# Designing a minibinder against a Chitinophagaceae protein

The target was a bacterial virulence domain-containing protein from Chitinophagaceae.

Target sequence: MMNSVKVLLILFLFINTKVMAQSLPVDTFNSNDVQKPLIFYLTGDGGMNNFSRSFVKEWNSKGYPVAALNIKSYLWKGKTPDKAAADITGLLRRYINDWKRQSVVLIGYSLGADILPFVQTRLAADVSNHVSDVVLISPSATTDFKVHLLYGSDGVNVPAEINKLTKPTLVLFGNNEKNVPEKSIINKHVAILKVPGDHHYNNEVAMLVQQITDRL

Starting binder sequence: EKLDDDDLSYLRDMYESEDDRAWLERRIVLGEGDDDDDDDEYTEEERAEGREFMRLLDEHRDELEEFRRRR

In silico complex, binder last:
Amino acid sequence: MMNSVKVLLILFLFINTKVMAQSLPVDTFNSNDVQKPLIFYLTGDGGMNNFSRSFVKEWNSKGYPVAALNIKSYLWKGKTPDKAAADITGLLRRYINDWKRQSVVLIGYSLGADILPFVQTRLAADVSNHVSDVVLISPSATTDFKVHLLYGSDGVNVPAEINKLTKPTLVLFGNNEKNVPEKSIINKHVAILKVPGDHHYNNEVAMLVQQITDRL
Amino acid sequence: EKLDDDDLSYLRDMYESEDDRAWLERRIVLGEGDDDDDDDEYTEEERAEGREFMRLLDEHRDELEEFRRRR
């Protein structure tokens, strides 16, 4: 018969584990295709809107497991780069272990693409060793790691951080996007791809995913 | 005043449904966050920005619907 102290310790561990696991705004879409890497996707400041739901659905329909961090919710009150990297390190450790995935592709869109370079350069080594590729879709020139509604803000230099990346990295811009910082990206590990469309790629989500998969 | 396509795309991203509007109102106007964010109160400047954003969504509702039909 298990004594009262052991039962209380077991219940305490379960309670604490559940509370910590529910604090971050992540949607998950697992897959039975064990050969596909984990897609870890950072949305734009619109969160899991129609564009991002379509994007995730397209990856998942191709057999990729997906974990999507809702940036609208996550960055609403802002974060530091160190806090974001610590949070994402923890999420990646969990999904790599629980979903038995040896390889991870990190994908950021818009605001998610702005913060992802700062996260990658700060990931714990055990997690970073699993990252095979980084994909940045429509990054901008600066970020302060916060959702802004009407008025932009100065922030840290995004191309400068992209230039520090050592993982194979794909950066995408739409042909019709204006004032993109592509000329400031000078890194032998980065390939820049101009793709038909505007900031949303004319909602041609299947085309966008195909462009990425062709180059992974 | 008319919005360009970049502005309309941004508004579409943030306002797709009445559920999105309610989410924004709770966060922008009422200052409600996720769990454990009770230390972070919005300033009056932030609340004023939120009210103006909601006004723009309402003002440009028909324009947003037309933009959505084009795409």
């Amino acid at each position: 018969m298990m004594n009262s102290v052991k039962v209380l310790l077991i219940l305490f561990l379960f309670i604490n584990t559940k509370v910590m696991a529910q604090s971050l705004p992540v949607d998950t879409f697992n897959s039975n295709d064990v050969q596909k890497p984990l897609i870890f996707y950072l949305t734009g400041d619109g969160g899991m809107n129609n564009f991002s739901r379509s994007f995730v659905k397209e990856w998942n329909s191709k057999g990729y497991p997906v974990a999507a961090l809702n940036i609208k919710s996550y960055l609403w009150k802002g974060k530091t780069p160190d806090k974001a990297a610590a949070d994402i390190t923890g999420l990646l450790r969990r999904y790599i272990n629980d979903w038995k995935r040896q390889s991870v592709v990190l994908i950021g869109y818009s605001l998610g693409a702005d913060i992802l370079p700062f996260v990658q350069t700060r990931l714990a080594a055990d997690v970073s060793n699993h990252v095979s590729d980084v994909v940045l879709i429509s990054p901008s020139a600066t970020t302060d790691f916060k959702v802004h509604l009407l008025y932009g803000s100065d922030g840290v230099n995004v191309p400068a951080e992209i230039n520090k990346l050592t993982k194979p990295t794909l950066v995408l811009f739409g042909n019709n996007e204006k004032n993109v910082p592509e000329k400031s990206i000078i890194n032998k590990h980065v390939a820049i791809l101009k793709v038909p469309g505007d900031h949303h790629y004319n909602n041609e989500v299947a085309m966008l995913v195909q462009q990425i998969t062709d180059r992974l | 005043e008319k919005l360009d396509d970049d502005d309309l795309s941004y508004l579409r991203d943030m306002y797709e449904s009445e559920d999105d509007r309610a989410w924004l109102e709770r966060r922008i106007v009422l200052g409600e966050g996720d769990d454990d964010d009770d230390d972070d109160e919005y300033t009056e400047e932030e609340r004023a920005e939120g009210r103006e954003f909601m006004r723009l969504l309402d003002e440009h509702r028909d324009e947003l619907e037309e933009f959505r039909r084009r795409r």

All structures and binding effects described here were inferred by computation, not observed in experiments.

## The binder's helices

The first trial made R27A+E49Y, in binder helices 2 and 3. The starting design had no reliable placement on the target, so neither old residue had assignable contacts. The pair was predicted to underperform the start, which remained the running best. The variant could not be placed reliably either, leaving no contacts to explain the result.

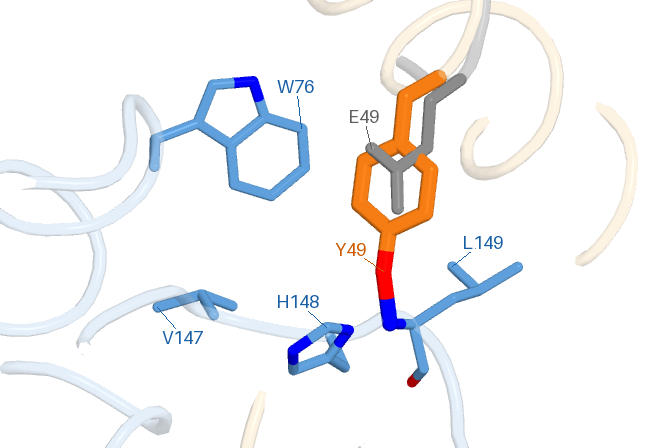
E49Y is shown near target W76 and V147 to L149, with the old binder laid onto the new pose, the old side chain gray, the new one orange and target residues blue. Each close-up shows one of several predicted models, with close polar atoms joined by dashes; the text follows the consensus of the predictions, so the two can differ.

Y10K replaced a helix 1 tyrosine, likewise without assignable contacts. It greatly strengthened predicted binding and was carried forward. The binder now took a well-defined pose, in which K10 lay against target D45, formed a salt bridge with it and hydrogen-bonded to the backbone of target H148. A flexible, positive side chain probably suited this acidic spot better than a neutral ring.

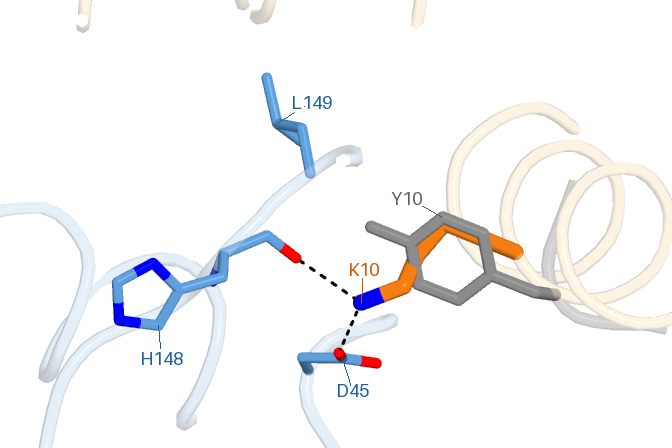
Y10K is shown with target D45, H148 and L149.

E52D+F53Y altered helix 3, where E52 rested against target L150 and F53 against target L149 and L150. The prediction was a large setback. Binder D52 hydrogen-bonded to target Y151 and binder Y53 kept both leucine contacts, but K10 lost its salt bridge to target D45. That loss, or a hydroxyl beside nonpolar leucines, may have outweighed new contacts from binder S9 and M14.

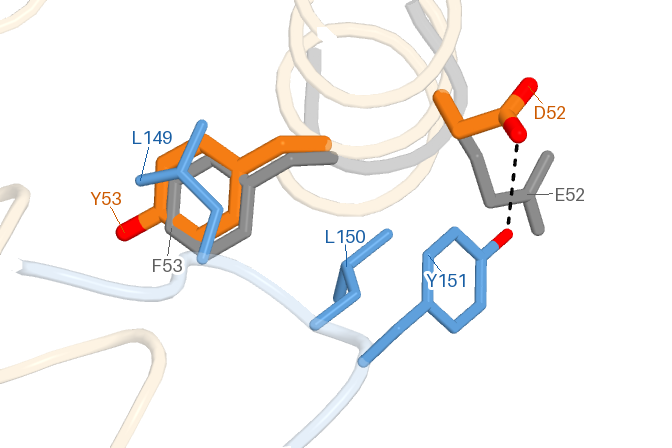
E52D+F53Y is shown with target L149, L150 and Y151.

In I28D+E49Y, the old I28 touched target W76 and L149, while E49 lay along target L149, L150 and Y151 and hydrogen-bonded to their backbone. Binding was expected to be far weaker than the running best's. No dependable pose remained. Charge beside a hydrophobic patch and removal of a backbone-binding carboxylate were both plausible causes.

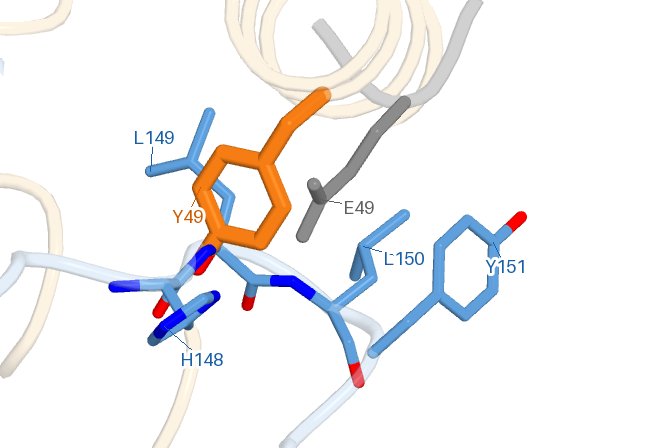
E49Y is shown with target H148 to Y151, the variant laid onto the earlier design's pose.

D7N+E16K changed binder D7, which grazed target L150, and the loop residue E16, which touched target N49 and N50, hydrogen-bonded to the N50 backbone and paired with target R53. The substitutions were predicted to hinder binding severely. The binder again lacked a trustworthy placement. Lysine could have repelled the target's arginine, although the trial did not separate this from the effect of D7N.

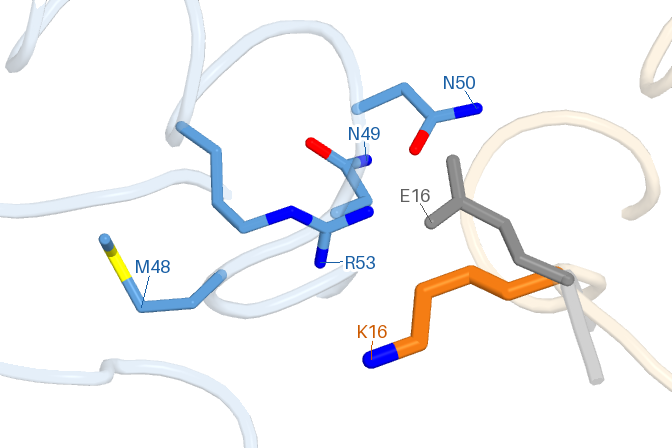
E16K is shown with target M48, N49, N50 and R53.

D7L+E46D revisited that light contact with target L150 and shortened binder E46, which formed a salt bridge from helix 3 to target K146. The pair was predicted to outperform the running best, and both substitutions were kept. L7 now nestled against target L150 and D46 retained the bridge, though a few contacts elsewhere disappeared, including binder I28's with target L149. Matching leucine to leucine was a reasonable source of the gain, but neither substitution was tested alone.

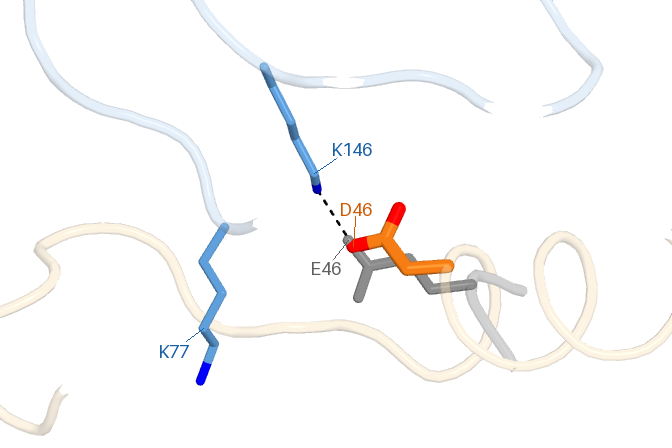
E46D is shown with target K77 and K146.

## Around target L149 to Y151

E16P+E49M replaced two binder glutamates, one paired with target R53 and the other bonded to the backbone of target L149 to Y151. It sharply weakened modelled binding. The pose moved, with P16 only brushing target K72 and M49 lying against target W76 and L149. Neither new side chain could reproduce glutamate's polar bonds, which probably let the binder slip.

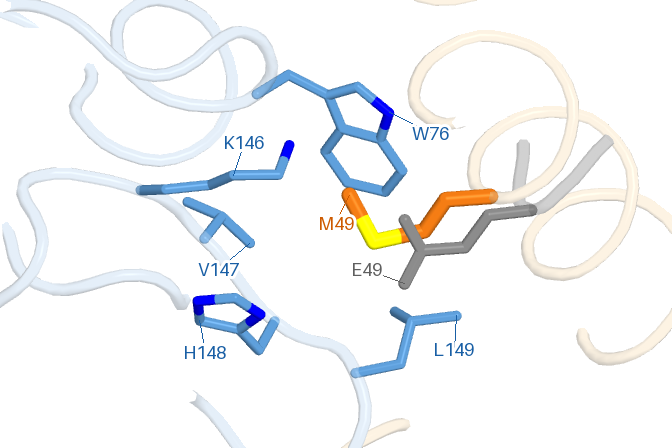
E49M is shown with target W76 and K146 to L149, the old binder laid onto the new pose.

E49R+F53L reversed the charge of the same backbone-binding glutamate and removed the binder's ring beside target L149 and L150. The computed result was a major setback. In a shifted pose, binder R49 hydrogen-bonded to the backbone of target W76 and V147 but sat near the positive target K146, while binder L53 touched target W76 and L149. Repulsion and the loss of the original backbone bonds may both have contributed.

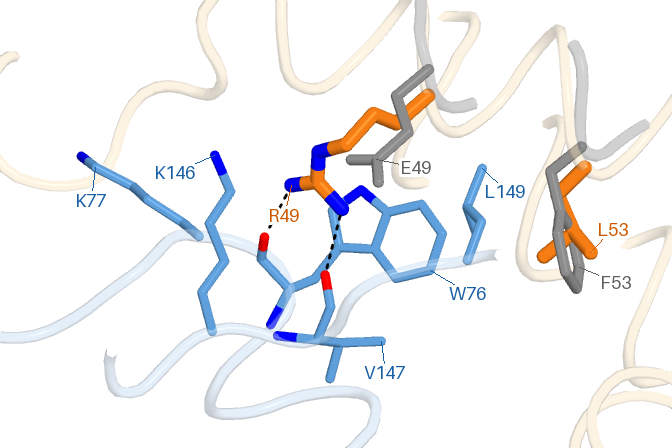
E49R+F53L is shown with target W76, K77, K146, V147 and L149, the old binder laid onto the new pose.

E49Q+F53M changed those same contacts more gently, with an amide for the carboxylate and a flexible nonpolar chain for the ring. Expected binding was much weaker than the running best's. The binder moved, Q49 bonded to the backbone of target L150 and Y151 but no longer L149, and M53 touched only target L150. The site seemed to need the charge, the ring or both.

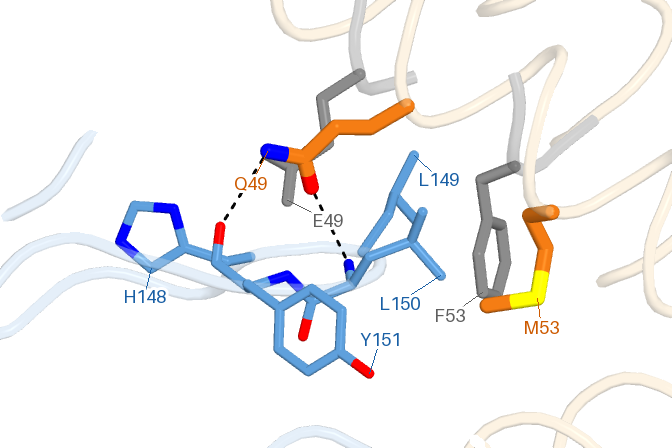
E49Q+F53M is shown with target H148 to Y151.

R27E+F53Y changed binder R27, which leaned on target W76, and F53, beside the target's leucine pair. It was predicted to hinder binding greatly. E27 found no lasting partner, binder Y53 kept both leucine contacts, and K10 no longer packed against target D45. Arginine often lies favorably against tryptophan, so its removal may have mattered, but the added hydroxyl was also a suspect, as in the earlier F53Y pairing.

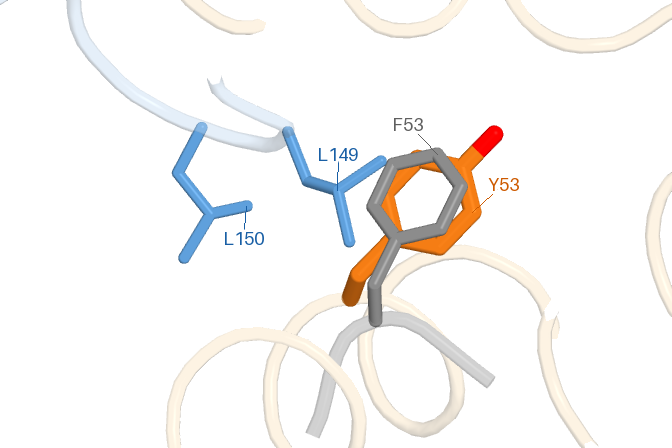
F53Y is shown with target L149 and L150.

## The binder's acidic loop

D40E+E41P altered the long loop before helix 3, where D40 skimmed target K77, G78 and K79 and E41 only just reached target K146. The variant outperformed the running best in the prediction and took its place. E40 settled against target G78, while P41 had no consistent contact. Binder D34 gained a backbone hydrogen bond to target K77, and binder D39 gained packing with that lysine and a salt bridge to target K79. Glutamate's reach, proline's stiffness or both may have positioned the loop better against this basic stretch.

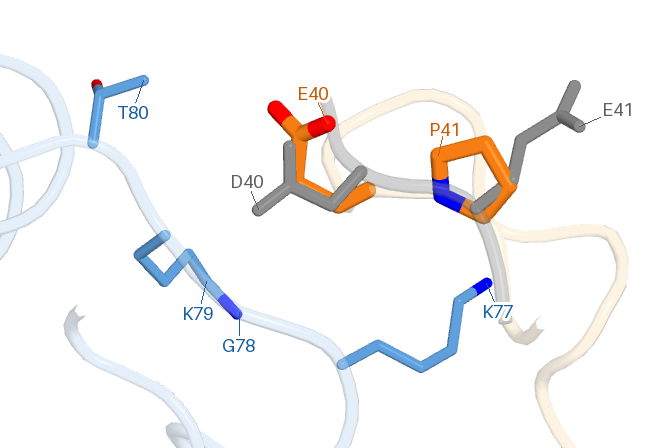
D40E+E41P is shown with target K77, G78, K79 and T80.

## Target L150 and the stretch from K72 to K79

L7R replaced the binder leucine resting on target L150. It weakened predicted binding. R7 still lay against that residue, and binder L56 joined it, so lost contacts did not explain the result. A charged side chain was perhaps a poorer neighbor for the target's nonpolar leucine.

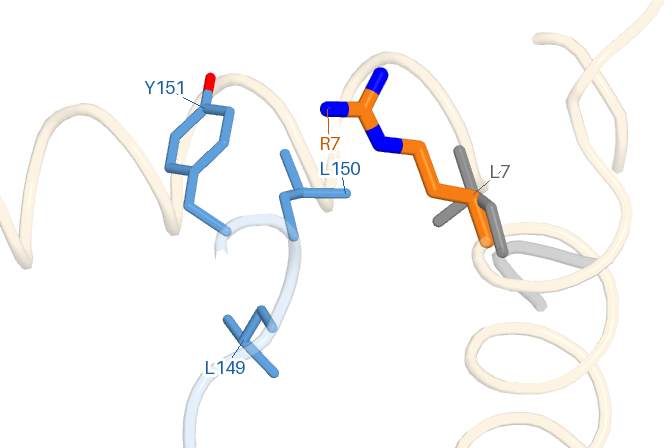
L7R is shown with target L149, L150 and Y151.

W23D removed a helix 2 tryptophan that spanned target K72, S73 and W76. The modelled outcome was a setback. D23 formed a salt bridge with target K72, but binder D20 lost its own bridge to that lysine. Despite some new contacts elsewhere, the substitution apparently gave up a broad packing surface while merely exchanging one charge pair for another.

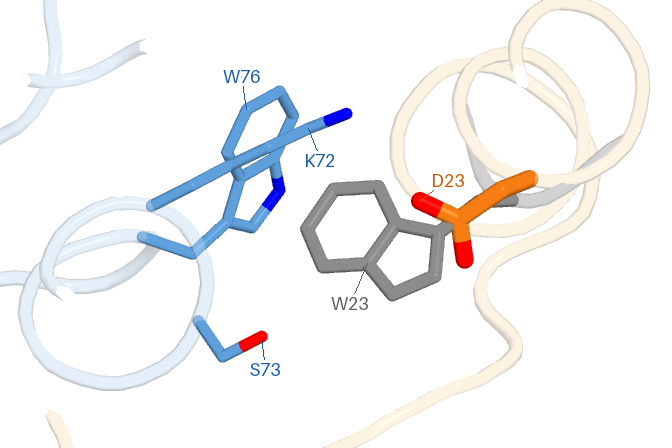
W23D is shown with target K72, S73 and W76.

D39Q+E52D neutralized binder D39, which touched target K77 and paired with target K79, and shortened binder E52 beside target L150. Binding was expected to be weaker than the running best's. Q39 kept the K77 contact without the salt bridge, and D52 only grazed target L150 and Y151. Lost charge or lost reach could have outweighed the additions elsewhere, which included a bridge from binder D34 to target K77.

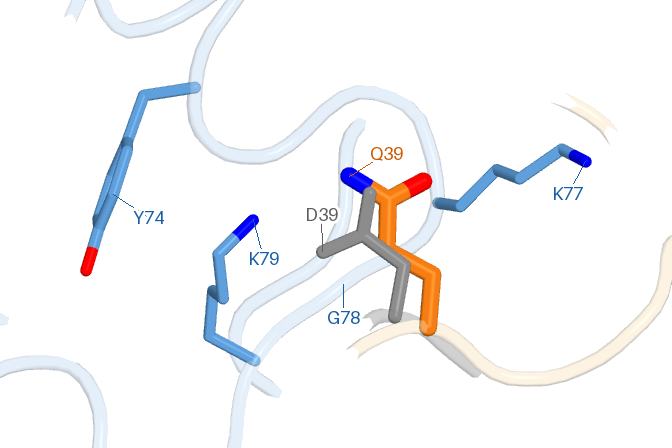
D39Q is shown with target Y74, K77, G78 and K79.

## Binder positions 49 and 16

E49M, now on its own, replaced the glutamate that lay along target L149 to Y151 and bonded to their backbone. It was predicted to hinder binding. M49 instead packed against target W76, V147, H148 and L149, without those hydrogen bonds. As a lone substitution, it gave the clearest sign that nonpolar contact here could not replace a carboxylate's bonds to the backbone.

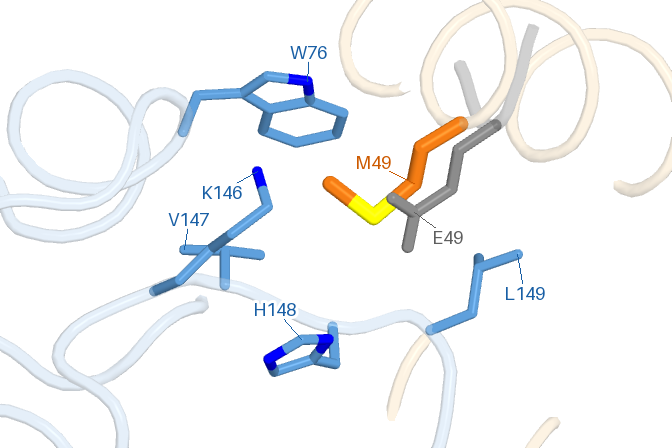
E49M is shown with target W76 and K146 to L149, the old binder laid onto the new pose.

E16P+E49M was then repeated on the running best, which now included D40E+E41P. Binder E16 still engaged target N49, N50 and R53, and E49 still held target L149 to Y151. The pair was predicted to underperform by a wide margin. No reliable pose emerged. Since E49M alone had cost less in the same background, E16P appeared to add harm of its own, perhaps by removing polar bonds or constraining its loop.

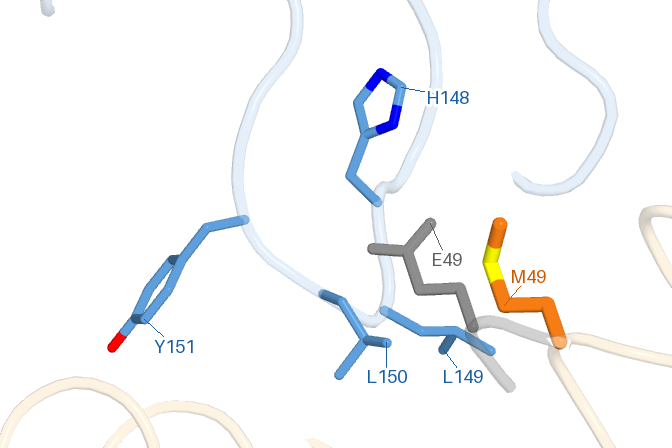
E49M is shown with target H148, L149, L150 and Y151.

## The whole interface

The best design overall carried D7L+Y10K+D40E+E41P+E46D. It had a confidently modelled interface and was predicted to bind far better than the start.

Final binder sequence: EKLDDDLLSKLRDMYESEDDRAWLERRIVLGEGDDDDDDEPYTEEDRAEGREFMRLLDEHRDELEEFRRRR

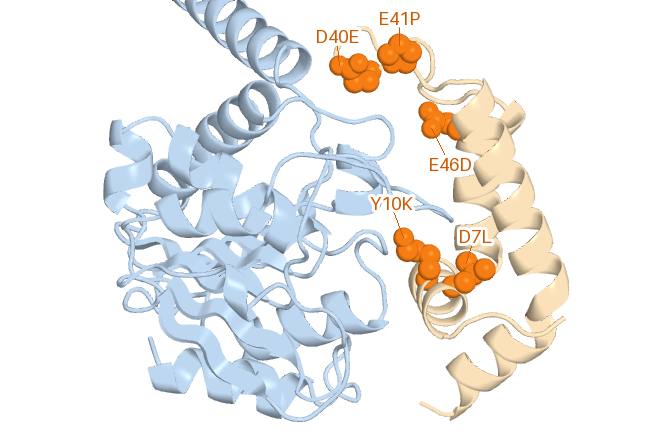
The whole final complex is shown with the target pale blue, the binder pale orange and side chains that differ from the start as orange spheres.

The predictions favored lysine at binder position 10, facing target D45 and the H148 backbone, and glutamate at 49, bonded to the backbone of target L149 to Y151. Both preferences were isolated by single substitutions. Glutamate at binder position 16, paired with target R53, also looked important, though it was changed only in combinations.

For packing, the predictions favored tryptophan at binder position 23, across target K72, S73 and W76, and leucine over arginine at 7, against target L150. Paired trials gave less direct support to binder R27 and I28 beside target W76, and to binder E52 and F53 at the target's leucines. They also pointed toward an acidic binder loop with D39, E40 and P41 along target K77 to K79, and an acid stayed opposite target K146 at binder position 46.

The changes to avoid, by these predictions, were replacing the backbone-binding glutamates, putting charge in place of hydrophobic packing residues, and disturbing the contact between binder K10 and target D45, even when new contacts appeared in exchange.